Q: The target is an AraC effector-binding domain-containing protein from Pararobbsia.

Target sequence: MDAQHAFELAPPRFEHGPERKIAGFGERYRHGAVEGIPGLWYRFAPLIGKVPHQAGSVTYGVCYGGDETSFDYLAGVEVSSHVGLDETFRTVTLPATEYAVFTHRGHVSGIHQTFEMIWGRWLPESGRQFAQSPMFERYGEAFDPATSSGDVEIWCPLQT

Starting minibinder: MAKSSSGLNSPESRKKMRRIRRIIRRAKKDAPDGDLLALYYALPIIYQQFPLSPEEGRIVFRLLFID

In silico complex, binder last:
Amino acid sequence: MDAQHAFELAPPRFEHGPERKIAGFGERYRHGAVEGIPGLWYRFAPLIGKVPHQAGSVTYGVCYGGDETSFDYLAGVEVSSHVGLDETFRTVTLPATEYAVFTHRGHVSGIHQTFEMIWGRWLPESGRQFAQSPMFERYGEAFDPATSSGDVEIWCPLQT
Amino acid sequence: MAKSSSGLNSPESRKKMRRIRRIIRRAKKDAPDGDLLALYYALPIIYQQFPLSPEEGRIVFRLLFID
């Protein structure tokens, strides 16, 4: 891949994602007051690979449960079962549905530019609408936690 | 029989937008100066809570990032 391609946001792909059970560490944050999210990941990271019934090594960042004042965020992994999870874990189920999948390339500090392209440019021009189920960040093999850089997928559920 | 819930002037849309504006004001109040990512996290939550027309979505984006 040449350096010229690294500067552009690729068009999204469309994918029917399966139901996913996510388990990890969760916290509730007031809107705008999300400075605790990096610390949540720091606390969860040593458990990656060690969560009971963990399915694969991909990690997920999930926003859900919002109300007028606050929302939940979960830093986690997919699990095939909730059996054996102690009470420190939180869970969320990502429904089986169609997603627009966008790829952020580069350091995570720039991910707000990817969000801007999604909501500020792609969505208004797309003729589509996002569904009310959770959006999530997916950190797969192309993401390097040591450098906080690589490919991060943003999965945005679509109304059908 | 179909009652429009998508018109900007409808009572339903106005009530929804008032609730959304409160979320946006809280996000802007609590976000550190210059922390755009903190503001962008409000978008998925708003879309999860409220069905938005394309026009309502454009207003939400403007309120968060332009106004």
């Amino acid at each position: 891949m040449d350096a010229q391609h690294a500067f552009e946001l690729a068009p999204p792909r469309f994918e029917h994602g399966p139901e996913r059970k996510i388990a990890g560490f969760g916290e509730r944050y007031r809107h705008g007051a999300v400075e605790g999210i990096p610390g949540l990941w720091y606390r969860f990271a040593p458990l990656i690979g060690k969560v009971p019934h963990q399915a694969g090594s991909v990690t997920y960042g999930v926003c859900y449960g919002g109300d007028e004042t606050s929302f939940d965020y979960l830093a986690g992994v997919e699990v095939s079962s909730h059996v054996g999870l102690d009470e420190t874990f939180r869970t969320v189920t990502l429904p089986a549905t169609e997603y627009a999948v966008f790829t952020h390339r580069g350091h995570v500090s720039g991910i707000h530019q990817t969000f801007e392209m999604i909501w500020g440019r792609w969505l208004p021009e797309s003729g589509r609408q996002f569904a009310q189920s959770p959006m999530f960040e997916r950190y797969g093999e192309a993401f390097d936690p040591a450098t906080s850089s690589g490919d991060v997928e943003i999965w945005c559920p679509l109304q059908t | 029989m179909a009652k429009s819930s998508s018109g900007l002037n409808s009572p339903e849309s106005r009530k929804k937008m008032r609730r959304i504006r409160r979320i946006i004001r809280r996000a802007k109040k609590d976000a550190p100066d210059g922390d755009l990512l903190a503001l962008y996290y409000a978008l998925p939550i708003i879309y999860q809570q409220f069905p938005l027309s394309p026009e309502e979505g454009r207003i939400v984006f403007r309120l968060l990032f332009i106004d």

A: Every structure and binding outcome here is predicted from a modeled interface, not measured.

Q: Is binding preserved when the binder carries A27V+I45L?

A: Yes, predicted binding is essentially preserved, and the start remains the parent, the best design so far. In binder helix 1, V27 keeps alanine's contact with target H31 and adds G32. In helix 2, L45 still meets target H31, C63 and F71 but loses Y64. These conservative swaps seem merely to trade contacts.

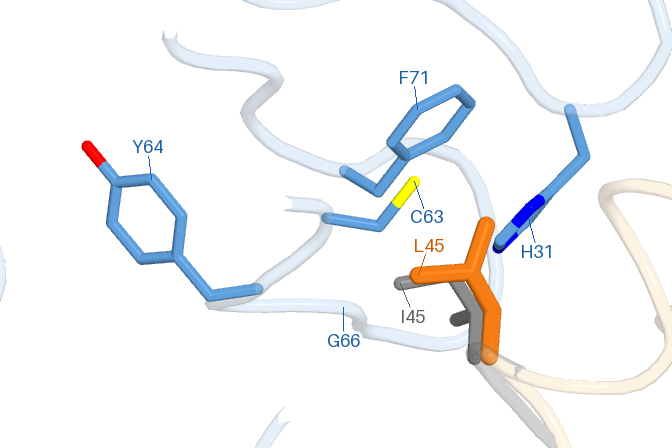
I45L near target H31, C63, Y64 and F71, with the old side chain gray, the new orange and target residues blue. Here and below, any dashes link polar atoms that lie close in one sampled model; the discussion ignores those that don't recur across predictions.

Q: Does P54L enhance affinity over the parent?

A: No, predicted affinity is comparable, so the parent stays. The helix 3 proline rests against target Q129, while leucine only grazes L123, R128 and Q129, probably burying little extra surface.

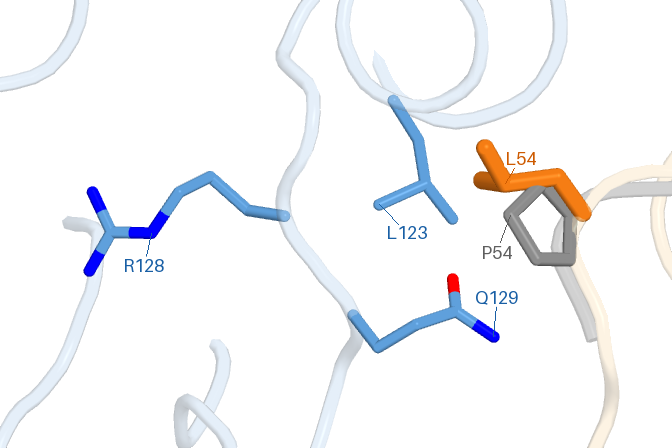
P54L near target L123, R128 and Q129.

Q: Does binding rise after Y41Q?

A: No, it is predicted to fall sharply, and the swap is dropped. Binder Y41, in helix 2, nestles against target V34, I37, C63 and Y73 and hydrogen-bonds to E137. The variant cannot be placed reliably, but a smaller, polar glutamine plausibly fills this largely hydrophobic pocket poorly.

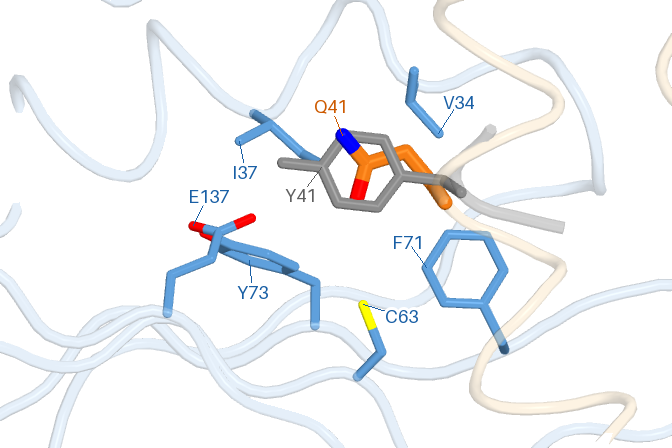
Y41Q laid onto the parent's pose, with target V34, I37, C63, Y73 and E137.

Q: Weaker or stronger with L36E+Y47N?

A: Stronger, by prediction, and this becomes the parent. Both sit in helix 2. E36 keeps leucine's contact with target H112 and adds a hydrogen bond to it. N47 stays against target W119, exchanging tyrosine's L123 and F130 contacts for M135 and a hydrogen bond to the A131 backbone. Binder Y40 also gains a hydrogen bond to target E137. The new polar pairings may explain the gain, but neither swap can be credited alone.

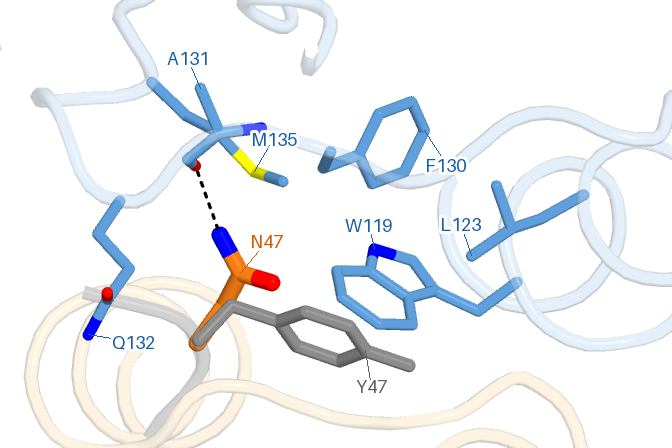
Y47N near target W119, L123, F130, A131 and M135.

Q: Might D30N+Y41W make this a weaker binder?

A: Not weaker, just equivalent in the prediction, so the parent stands. In helix 1, N30 replaces a salt bridge to target R30 with hydrogen bonds to R30 and the H31 backbone. W41 touches the same pocket residues as tyrosine, suggesting another aromatic ring fits.

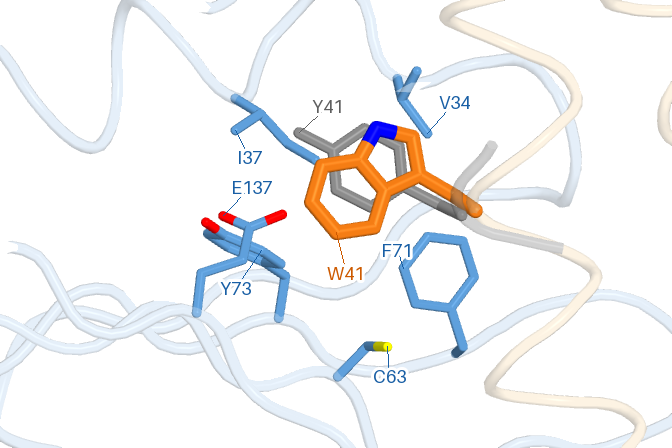
Y41W among target V34, I37, C63, F71 and Y73.

Q: Does binding survive A31V+Y41L+Q48G?

A: No, predicted binding is greatly reduced, and none is kept. In the parent, loop residue A31 touches target G32, Y41 fills its pocket, and helix 2's Q48 hydrogen-bonds to the target's C63 backbone. Glycine would lose that side chain and could loosen the helix, but without a dependable pose the blame is uncertain.

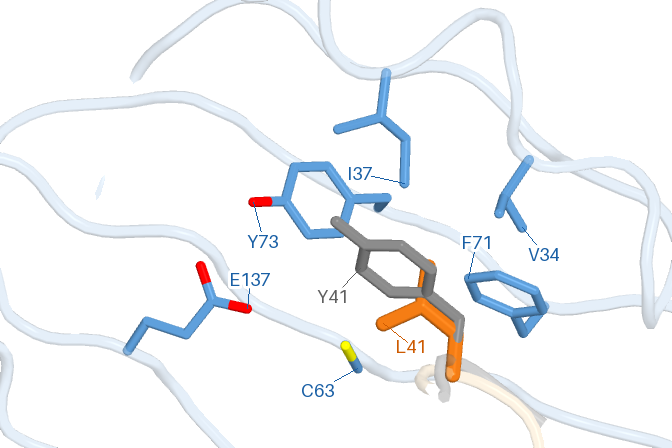
Y41L with target V34, I37, C63, F71 and Y73.

Q: Does Y41K show enhanced affinity?

A: No, computed affinity is diminished, so tyrosine stays. Lysine's long chain still reaches target I37, C63, F71 and Y73 but misses V34. Placing a charge in those hydrophobic surroundings probably costs something too.

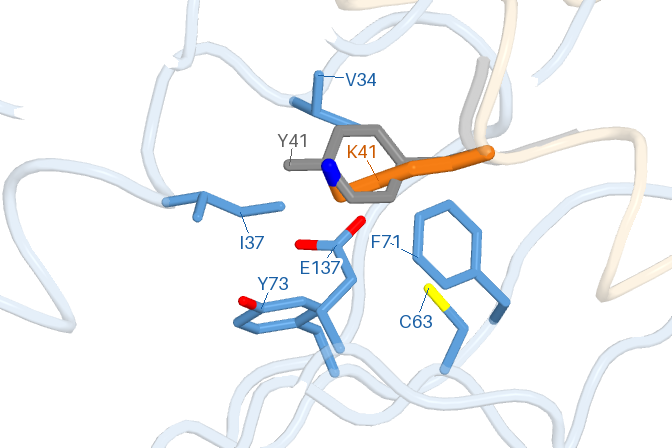
Y41K among target V34, I37, C63, F71 and Y73.

Q: Does binding rise after D30N+E36L+N47Y?

A: No, it is predicted to stay flat, leaving the parent unchanged. The reversions remove hydrogen bonds to target H112 and A131, while binder N30 trades its predecessor's salt bridge for a bond to the target's H31 backbone and contacts with G32 and A33. Gains and losses may cancel in this step.

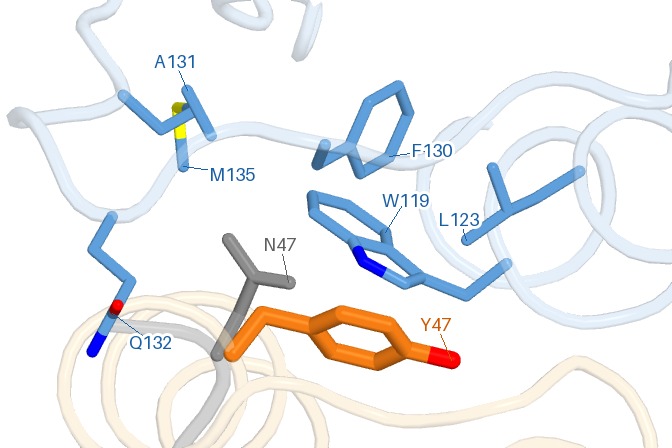
N47Y near target W119, L123, A131 and M135.

Q: Is the binder weaker or stronger with A27E+L43Y?

A: Far weaker, as modeled, and both are discarded. Binder A27 lies against target H31, and L43 in helix 2 against target F115 and W119. Larger side chains might crowd either site, but no trustworthy pose emerges to show which.

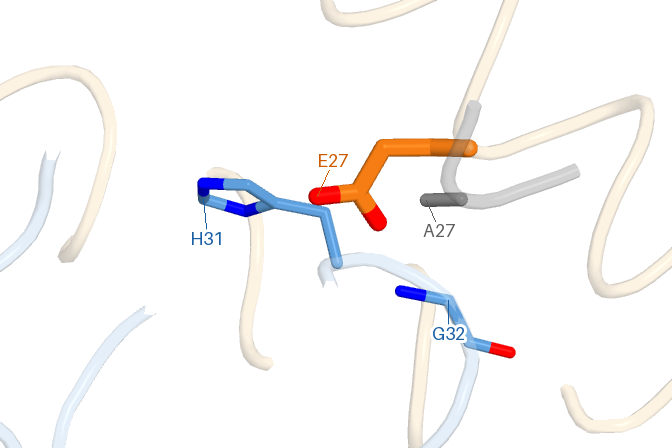
A27E beside target H31 and G32.

Q: Can you tell me whether Y41L alone weakens binding?

A: Yes, predicted binding is far weaker, so the parent holds. Leucine retains target V34 and F71 but loses I37, C63 and Y73. Hydrophobicity alone seems insufficient: the pocket apparently needs reach, which would fit the longer lysine's milder penalty.

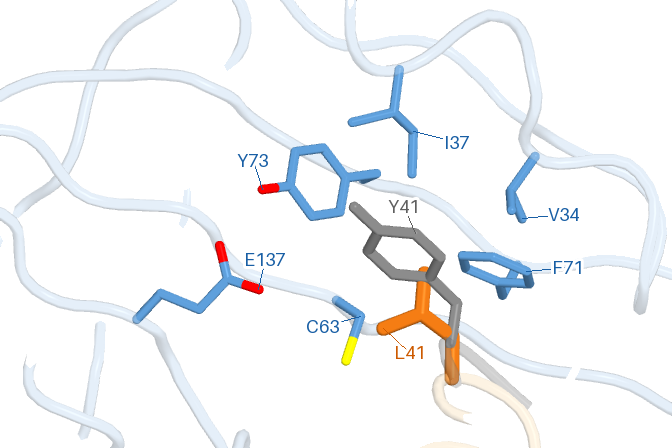
Y41L among target V34, I37, C63, F71 and Y73.

Q: Is binding preserved with D30N alone?

A: Preserved and improved in the prediction, making this the parent. The salt bridge to target R30 gives way to hydrogen bonds with R30 and the H31 backbone, plus contact with G32. Unlike aspartate, asparagine can donate hydrogen bonds as well as accept them, which may suit this loop. Its partner swaps in earlier steps may therefore have masked a benefit.

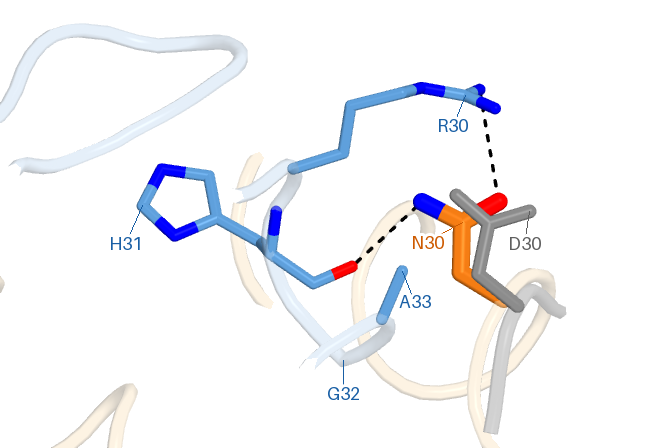
D30N beside target R30, H31 and G32.

Q: Is affinity enhanced by I45W?

A: No, it is expected to diminish, so isoleucine stays. Tryptophan keeps target G66 and F71 but leaves C63 and Y64 for H31, D67, E68 and a hydrogen bond to the G65 backbone. Binder Q49 also loses its packing against target G66 and D67, suggesting the bulky ring displaces a neighbor.

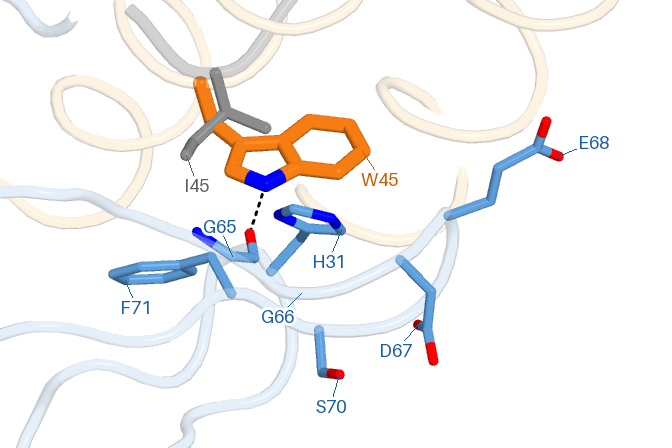
I45W near target H31, G65, G66, D67, E68 and F71.

Q: Does binding go up after P44M+Q49I+R58Q?

A: Yes, predicted binding rises, and all three pass into the parent. M44 keeps target M135 and reaches F115, and replacing proline may steady helix 2. I49 still lies against target G66 and D67, without glutamine's bond to the D67 backbone. In helix 3, where arginine only brushes target P124, Q58 rests against it and hydrogen-bonds to the W119 backbone. Their separate contributions are unresolved.

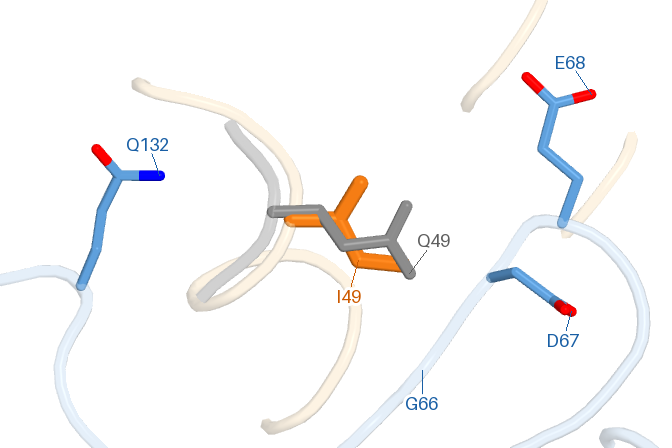
Q49I near target G66, D67, E68 and Q132.

Q: Weaker or stronger with Y40F?

A: Neither, by prediction, so the parent keeps this helix 2 tyrosine. Phenylalanine loses target I111 and the hydrogen bond to E137, retains H112 and F115, and adds E116 and W119. The hydroxyl appears dispensable while the ring stays packed.

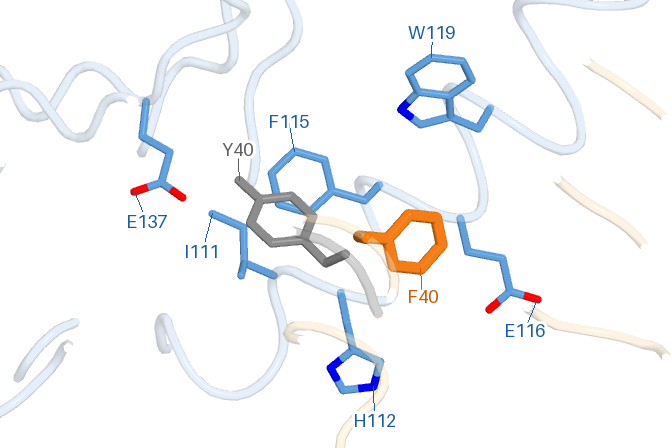
Y40F among target I111, H112, F115, W119 and E137.

Q: I wonder whether R22N makes a weaker binder.

A: Not weaker, just equivalent as computed, and it is not adopted. Helix 1 loses a salt bridge to target E68, and asparagine finds no lasting partner. That bridge seems to add little, as is common for exposed charge pairs.

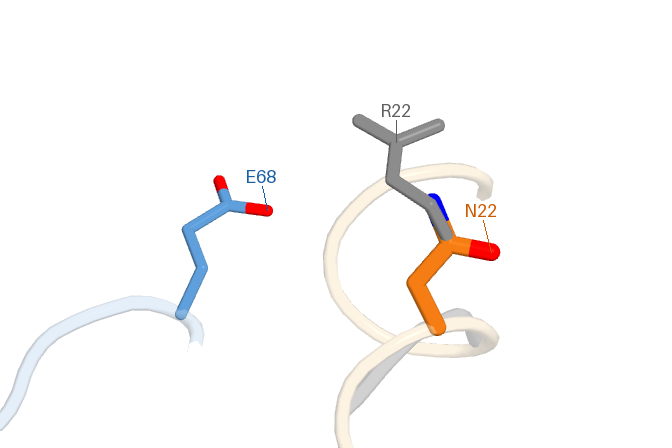
R22N with target E68.

Q: Is binding preserved in M44I+Q48W?

A: No, predicted binding is reduced, and the parent stays. I44 touches target F115 and M135 as methionine does. W48 gains target Y64, G65 and S133 but loses glutamine's hydrogen bond to the C63 backbone. That loss is a plausible cause, though isoleucine's branched shape could also matter.

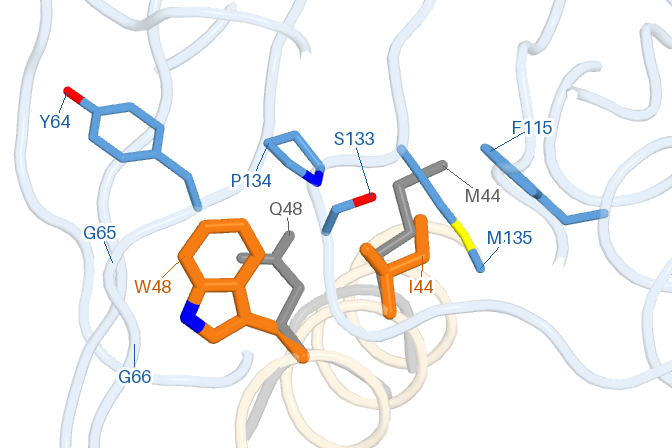
M44I+Q48W near target Y64, G65, F115, P134 and M135.

Q: Does binding rise after N30T+A31Q?

A: No, predicted binding stays level, and neither is kept. T30 touches target G32 but lacks asparagine's bond to the H31 backbone, while Q31 loses alanine's contact with G32. The contacts do not explain why these losses are tolerated.

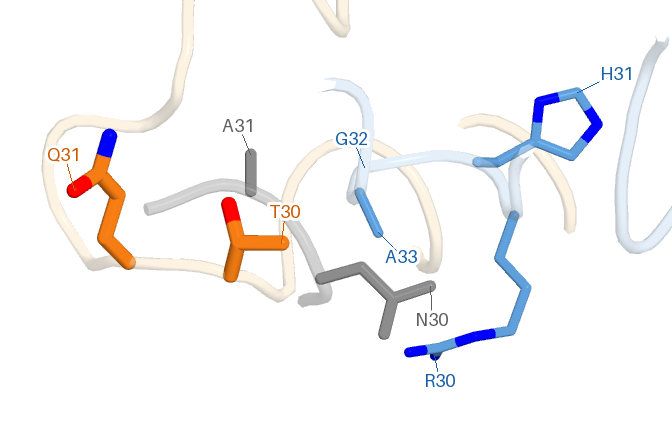
N30T+A31Q beside target R30, H31, G32 and A33.

Q: Which design is best overall?

A: The one carrying D30N+L36E+P44M+Y47N+Q49I+R58Q. It is predicted to bind far better than the start, with a confidently modeled interface.

Final sequence: MAKSSSGLNSPESRKKMRRIRRIIRRAKKNAPDGDELALYYALMIINQIFPLSPEEGQIVFRLLFID

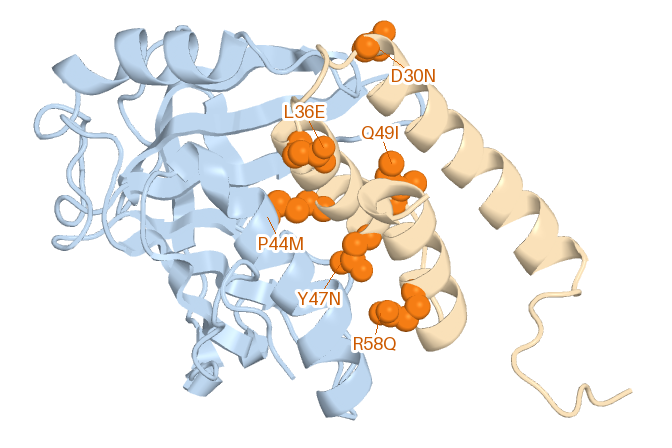
The final complex, with the target pale blue, the binder pale orange and side chains that differ from the start as orange spheres.

Q: What does this target want from a binder?

A: The predictions favor an interface centered on binder helix 2. Position 41 wants a large aromatic against target V34, I37, C63 and Y73: tyrosine, though tryptophan is tolerated alongside D30N. Position 40 accepts tyrosine or phenylalanine, and 45 suits a medium aliphatic side chain.

Around this core, they favor neutral amides that reach the target's backbone: binder N30 to H31, N47 to A131, Q48 to C63 and Q58 to W119. Only N30 shows a gain in isolation, and even it can be replaced in N30T+A31Q. E36 with N47, and M44 with I49 and Q58, are supported as groups. Binder positions 22 and 54 appear more forgiving.

The predictions disfavor glutamine, leucine or lysine at 41 and tryptophan at 45, along with the combinations A27E+L43Y, M44I+Q48W and A31V+Y41L+Q48G.